The target was the sensory rhodopsin transducer from Hymenobacteraceae.

Target sequence: MKSKTYGKKSWAFAGGCIPVDSTGKEPDYVSQEVLSILNTTPEEALVQLTFFYTDKEPVGGYEIKVAPQRIRMFSINDLIDPQAVPLGVPYGGVLESNVPVVVQLTRQHTGQSALALMGITVYQADGNS

Starting binder sequence: SSPEERRDARRVLREARRLARRAERDPRGRLNHLREIAQKIVQFGRKFGEEAMDAAAARVRREAGLSEENAAVVLYYLARRN

Modelled complex:
């Protein structure tokens, strides 16, 4: 019996920007952008990220692993190796995975008088043509 | 430790001192400056290993002129790195 496949191996997003302002102190209530990666497959997902900026060269070399049949959520704020993604700077990114995954980018902006959450559209891309 | 490791550790501390001062006088850039301190410590650790990284982090915590609050932020990002 064939299992249903969810997601794609290639993704891109263009609307990244981590808010500088936060309501609370680190680590509590910090404005952040959260990347969520769902791996529904029986194999480990090996995910590579590359970030693109308005006025400097892309930065790659970010490796994220997601266990079989798990979700992993992490703040892009925490990605400081090989290079920190600066707060307050527009960025885009591409994501490549060895297995199909489902990807969402969420922004939490705590610098407002109330907490605000937004989903950022992540484009399913087939970058290997 | 090697002479290169000790020289680079002093450079990390010097840069951390500069960034710590910027974090105090530049509220909008504060988190970016503190994250850059963490980045430099991690880059040092890639070159010289985890023990060297831990020693550099401890020295930065003691000697970079970070407030307790700012030191906690640097350590937070060090702990959460990939």
């Amino acid at each position: 019996m064939k299992s249903k496949t969810y997601g794609k191996k290639s993704w891109a997003f263009a609307g990244g920007c981590i808010p500088v302002d936060s309501t609370g102190k680190e680590p509590d209530y910090v404005s952040q952008e959260v990347l969520s990666i769902l791996n529904t497959t029986p194999e480990e997902a090996l995910v590579q990220l590359t970030f693109f900026y308005t006025d400097k060269e892309p930065v790659g070399g970010y490796e994220i692993k997601v266990a079989p049949q798990r979700i992993r959520m992490f703040s892009i704020n925490d990605l400081i190796d090989p290079q920190a993604v600066p707060l307050g700077v527009p960025y885009g990114g591409v994501l490549e995975s060895n297995v199909p995954v489902v990807v969402q980018l969420t922004r939490q902006h705590t610098g407002q008088s109330a907490l605000a959450l937004m989903g950022i559209t992540v484009y399913q891309a087939d970058g290997n043509s | 430790s090697s002479p290169e490791e000790r020289r680079d550790a002093r450079r990390v501390l010097r840069e951390a001192r500069r960034l710590a001062r910027r974090a105090e006088r530049d509220p909008r850039g504060r988190l970016n400056h503190l994250r850059e301190i963490a980045q430099k410590i991690v880059q040092f650790g890639r070159k010289f290993g985890e023990e060297a990284m831990d020693a550099a982090a401890a020295r930065v915590r003691r000697e970079a002129g970070l407030s307790e609050e700012n030191a906690a932020v640097v350590l937070y990002y060090l702990a959460r790195r990939n």

All structures and binding effects here were computed rather than measured, and may be mistaken.

## Mutant 1: R28E and R80K

Together, R28E and R80K were expected to hurt binding. The binder's loop residue R28 had only grazed target V20, while R80 in helix 4 had packed against target D78 and formed a salt bridge with it. The mutant could not be placed reliably on the target, so its contacts offered no explanation. The starting design remained the baseline.

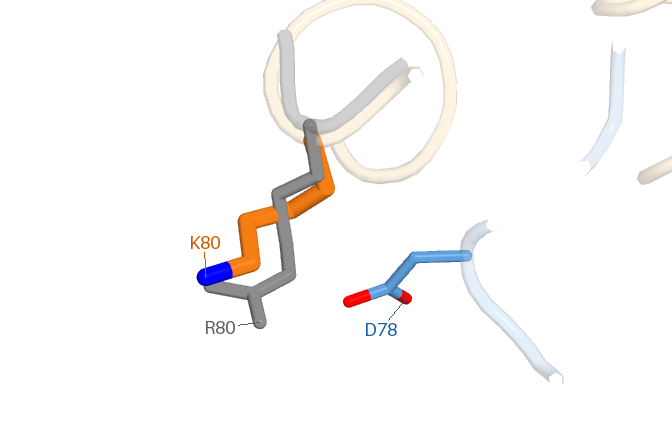
R80K near target D78, with the old side chain in gray, the new one in orange and the target in blue. The close-ups each come from a single predicted structure, whose polar contacts are dashed; only those that persist from model to model count as bonds in the text.

## Mutant 2: G29Q and R80N

The pairing of G29Q with R80N was expected to help. In the binder's loop, G29 had made no steady contact, and glutamine there just brushed target V20. Binder N80 still packed against target D78 but, being neutral, gave up the salt bridge. These contacts did not explain the gain. Both substitutions entered the baseline.

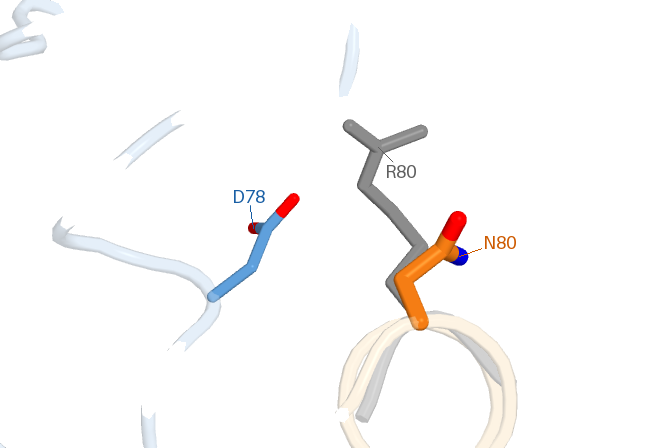
R80N beside target D78.

## Mutant 3: R28E and E69K

R28E with E69K was expected to make little difference. Binder R28 now had a salt bridge to target D21, which glutamate lost, leaving a faint contact with target V20. In helix 4, E69K removed a negative charge close to target E26, though the lysine hardly reached that residue. Elsewhere, binder N82 gained backbone hydrogen bonds, and packing against target E26 and D81 decreased. Gains and losses may have cancelled, and neither substitution was kept.

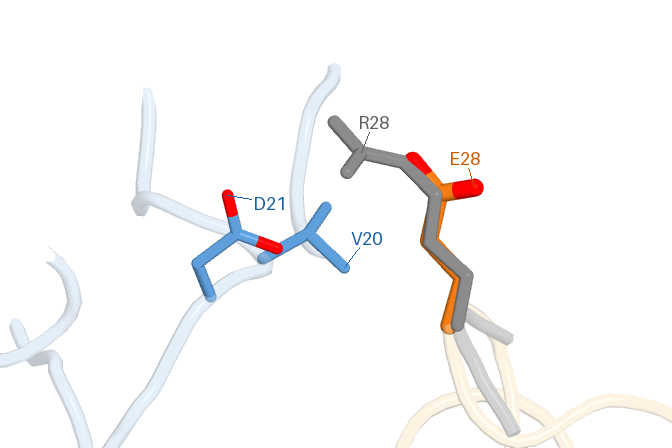
R28E with target V20 and D21.

## Mutant 4: A38Y

A38Y was expected to hurt badly. The small alanine in binder helix 2 had sat at the edge of contact with target I80, and with tyrosine there, no dependable binding arrangement emerged. The ring was probably too bulky for the space. A38 stayed.

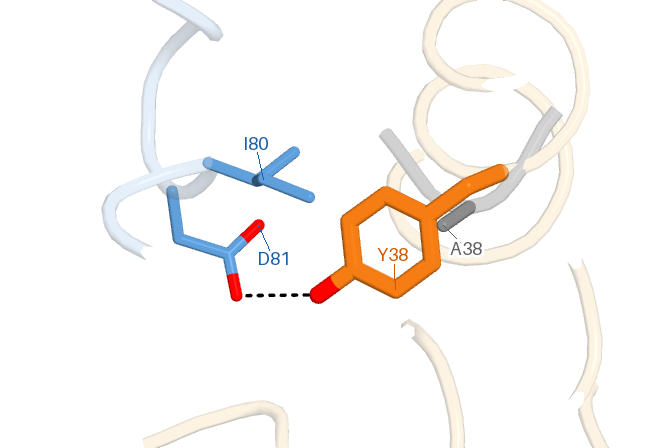
A38Y near target I80 and D81.

## Mutant 5: V42N and Q43M

No real change was expected from V42N and Q43M, both in binder helix 2. Asparagine replaced valine's packing against target D81 with a hydrogen bond, while methionine lost glutamine's hydrogen bond to the backbone of target P82. Binder Q39 shifted from target Q83 and A84 to pack on I80 and bond to the P82 backbone. The patch seemed able to trade one polar contact for another. The baseline was unchanged.

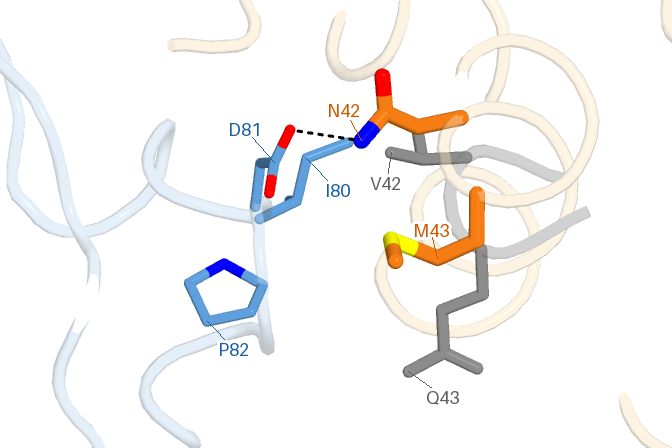
V42N and Q43M with target I80, D81 and P82.

## Mutant 6: E51R

E51R was expected to neither help nor hurt. Neither side chain at this position in binder helix 3 touched the target steadily, which probably explained why a charge reversal mattered so little. Binder N82 gained contacts with target L79, I80 and D81, without a predicted benefit. The substitution was dropped.

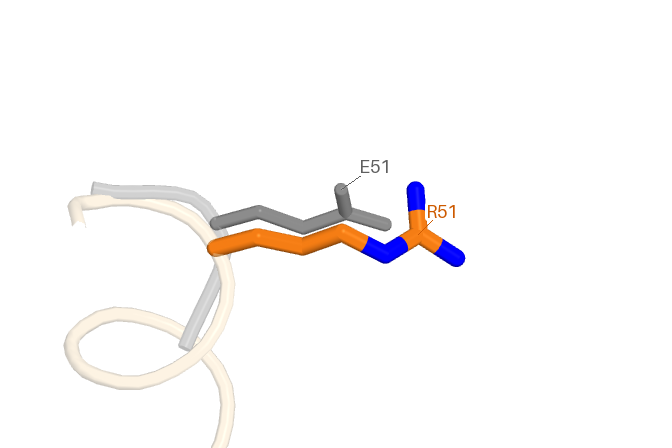
E51R, with no target residue close enough to be drawn.

## Mutant 7: Q39E and R46Y

Combining Q39E and R46Y in helix 2 was expected to hurt. Binder E39 still packed on target Q83 but lost glutamine's hydrogen bond to the A84 backbone. Binder Y46 packed on target D81 and hydrogen-bonded to it, but could not reproduce arginine's salt bridge. Both substitutions made the binder more negative near an acidic loop, so either could have contributed. Neither was retained.

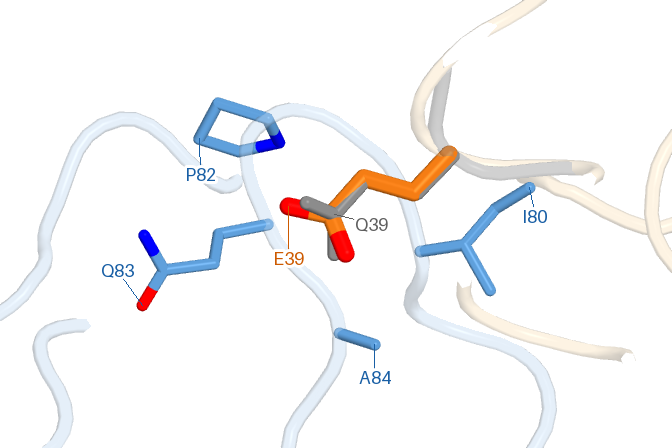
Q39E with target I80, P82, Q83 and A84.

## Mutant 8: V73T

On its own, V73T was expected to help. Valine in binder helix 4 had packed against target E26, whereas the similarly sized threonine hydrogen-bonded to it. A hydroxyl plausibly suited the carboxylate better than a methyl group did. The gain came despite lost packing by binder L31, R46 and Y77 on target E26, D81 and I80, respectively. T73 joined the baseline.

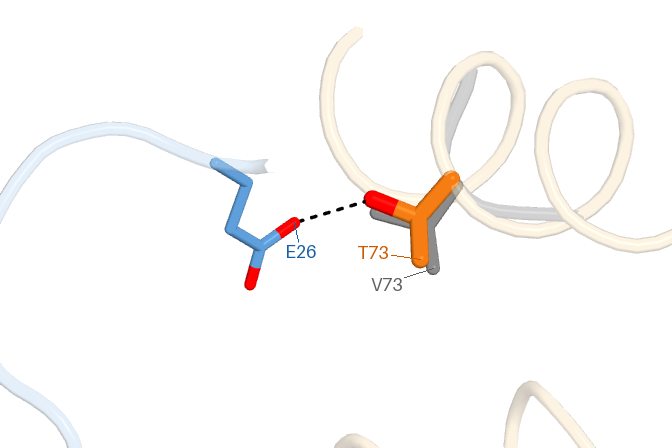
V73T beside target E26.

## Mutant 9: Q39H

Binding was expected to suffer with Q39H. Histidine kept the packing on target Q83, but hydrogen-bonded to the backbone of target I80 and P82 instead of A84. Binder Q43 also gained a hydrogen bond to target D81. The new bonds evidently did not compensate, suggesting that glutamine's flexible amide fitted this loop better. Q39 was kept.

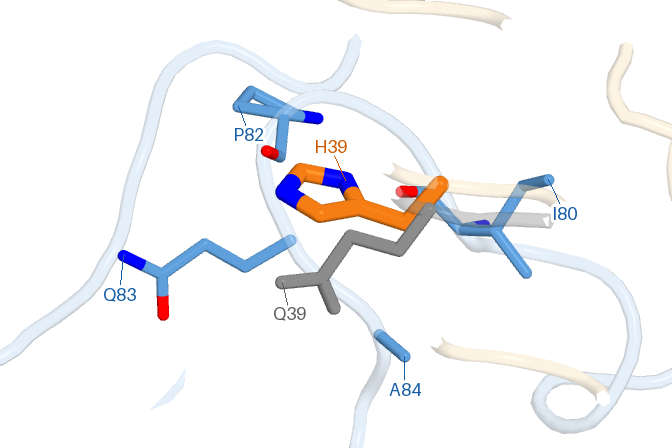
Q39H with target I80, P82, Q83 and A84.

## Mutant 10: Q39S and R46Q

Q39S plus R46Q was expected to hurt. The short serine left target Q83 and A84, packing on I80 and bonding to the backbone of I80 and P82. Binder Q46 made a hydrogen bond to target D81 in place of the salt bridge. Added packing by binder L31, R35 and Y76 did not rescue the mutant. Lost reach at position 39 and lost charge at position 46 were both plausible causes, and the baseline stood.

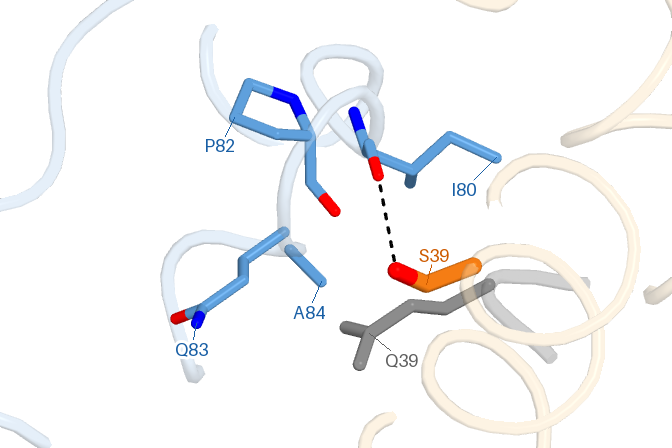
Q39S with target I80, P82, Q83 and A84.

## Mutant 11: N80R

The reversion N80R was expected to leave binding about the same. Binder N80 by now had only a marginal contact with target D78, and arginine restored both the packing and the salt bridge. That bridge therefore seemed worth little, hinting that G29Q had driven the gain in mutant 2, although it was never tested alone. N80 remained.

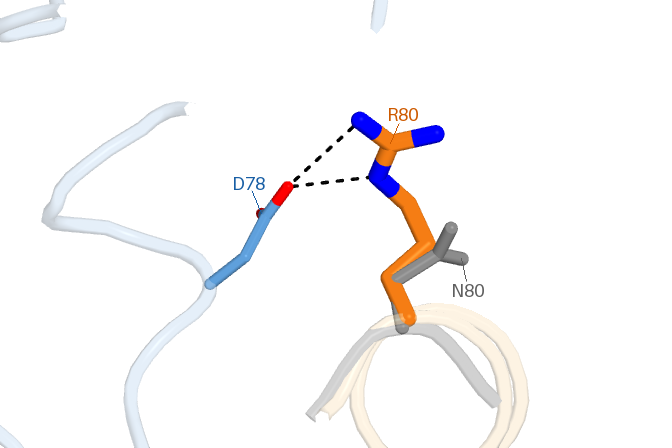
N80R beside target D78.

## Mutant 12: R30L and L31Y

R30L and L31Y, in binder helix 2, were together expected to hurt severely. L30 lost arginine's salt bridge to target E26 and made no steady contact. Y31 gave up leucine's hydrophobic packing on target L87, instead packing on E26 and bonding to its backbone. Binder T73 also lost its hydrogen bond to target E26, and binder Y77 its packing on target D78. Disruption around either E26 or L87 could have been responsible. The mutant was discarded.

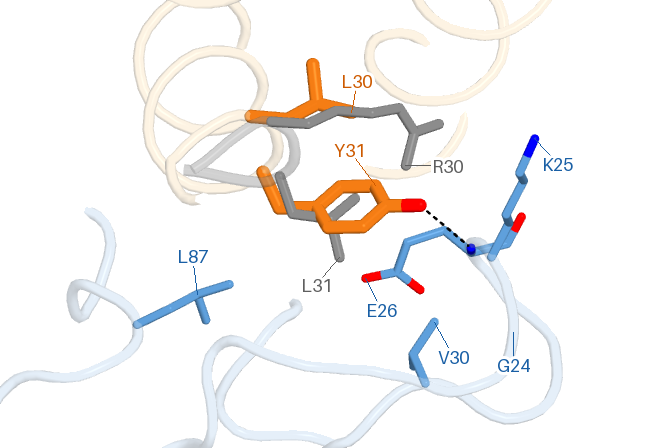
R30L and L31Y near target E26, V30 and L87.

## Mutant 13: L31F and Q39Y

A large loss was expected from L31F with Q39Y. Binder L31 had packed on target L87, and binder Q39 had engaged target Q83 and A84. With aromatic rings at both positions, the model found no trustworthy docking. Crowding was a possible cause, but could not be assigned to either ring. Neither was adopted.

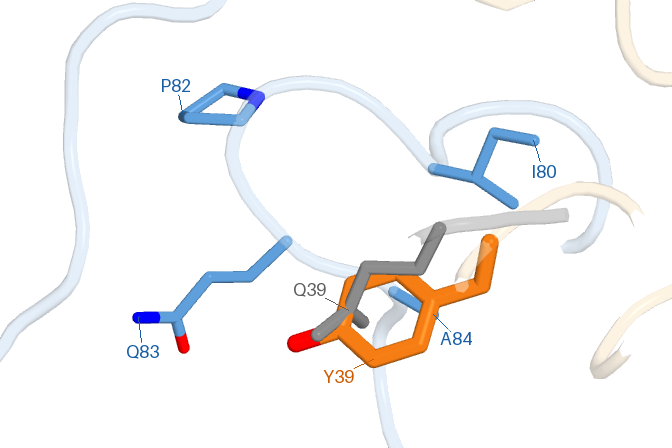
Q39Y near target I80, P82, Q83 and A84.

## Mutant 14: R30M and R81V

R30M with R81V was expected to hurt greatly. Valine in the binder's terminal loop packed on target I80 as arginine had, but M30 lost the salt bridge to target E26. As in mutant 12, the bond from binder T73 to target E26 and the packing of binder Y77 on target D78 also disappeared. This shared pattern pointed to R30 as an anchor, though it was never replaced alone. The baseline was retained.

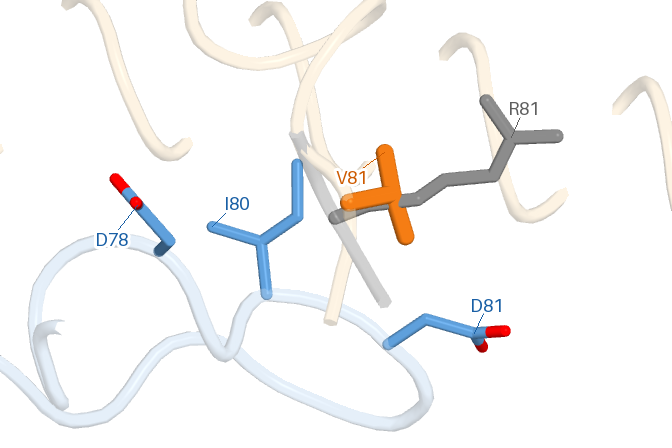
R81V with target D78, I80 and D81.

## Mutant 15: N32G and A38T

The helix 2 pair N32G and A38T was expected to do substantial harm. Binder N32 had packed on target L87 and hydrogen-bonded to its backbone. Glycine made only a faint contact, and binder L31 lost its packing on L87 too. Binder T38, R35 and Y77 all gained packing on target I80. The weakened hold on L87 was a likely cause, though glycine's poor helix propensity or crowding by threonine may have contributed. Both substitutions were left out.

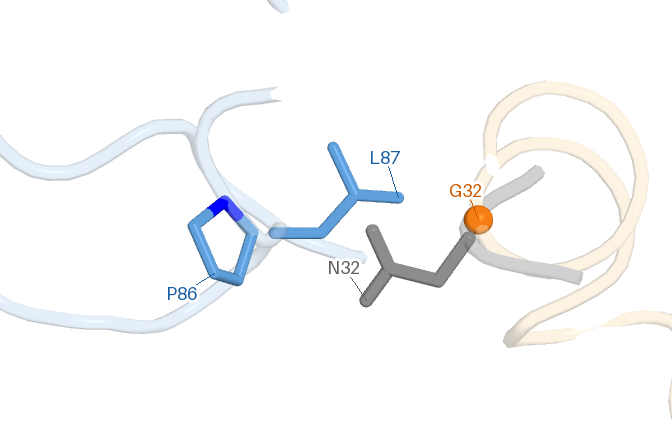
N32G with target P86 and L87.

## Mutant 16: S1P and L78I

S1P alongside L78I was expected to help. Neither residue at the binder's N-terminus contacted the target steadily. In helix 4, L78 had no steady contact either, but isoleucine lightly touched target I80, and neighbouring binder Y77 regained its packing there. Better hydrophobic cover of I80 may have accounted for the gain, although the substitutions were not separated. Both were carried forward.

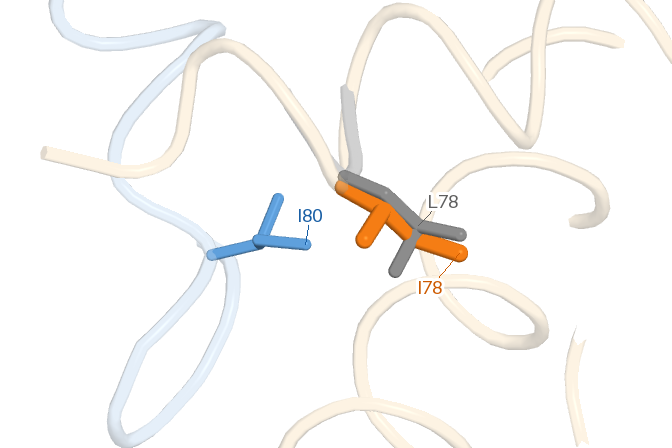
L78I near target I80.

## Final design and target preferences

Mutant 16 was the best overall, carrying S1P, G29Q, V73T, L78I and R80N. It was predicted to bind far better than the starting design, with a confidently modelled interface.

Final sequence: PSPEERRDARRVLREARRLARRAERDPRQRLNHLREIAQKIVQFGRKFGEEAMDAAAARVRREAGLSEENAATVLYYIANRN

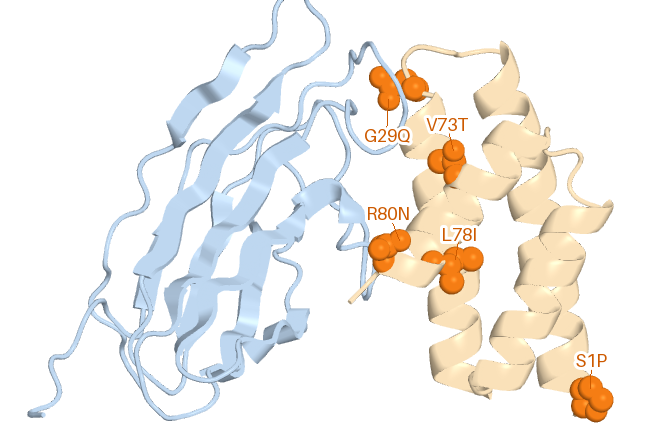
The final complex, with the target in pale blue, the binder in pale orange and the side chains changed from the start as orange spheres.

The predictions favored a binder that gripped the target's loops mainly through helices 2 and 4. At target E26, they favored a positive charge and a small hydroxyl, supplied by binder R30 and T73. Around target L87, they favored an aliphatic side chain at binder position 31 and a backbone-binding amide at position 32. Binder R35, never varied, bonded to the backbone of target N77 and V85. Glutamine was preferred at binder position 39, reaching target Q83 and A84, and arginine appeared preferable at position 46, opposite target D81. Binder Y76, Y77 and R81 provided packing across target P27, D78 and I80.

Binder positions 42, 43, 51 and 80 tolerated some change, and an extra salt bridge or hydrogen bond did not guarantee a gain. The predictions argued against tyrosine at position 38 and histidine at 39. With less certainty, since these came from paired substitutions, they also argued against other replacements of Q39, aromatic rings at 31, glycine at 32, and removing the positive charge at 30 or 46.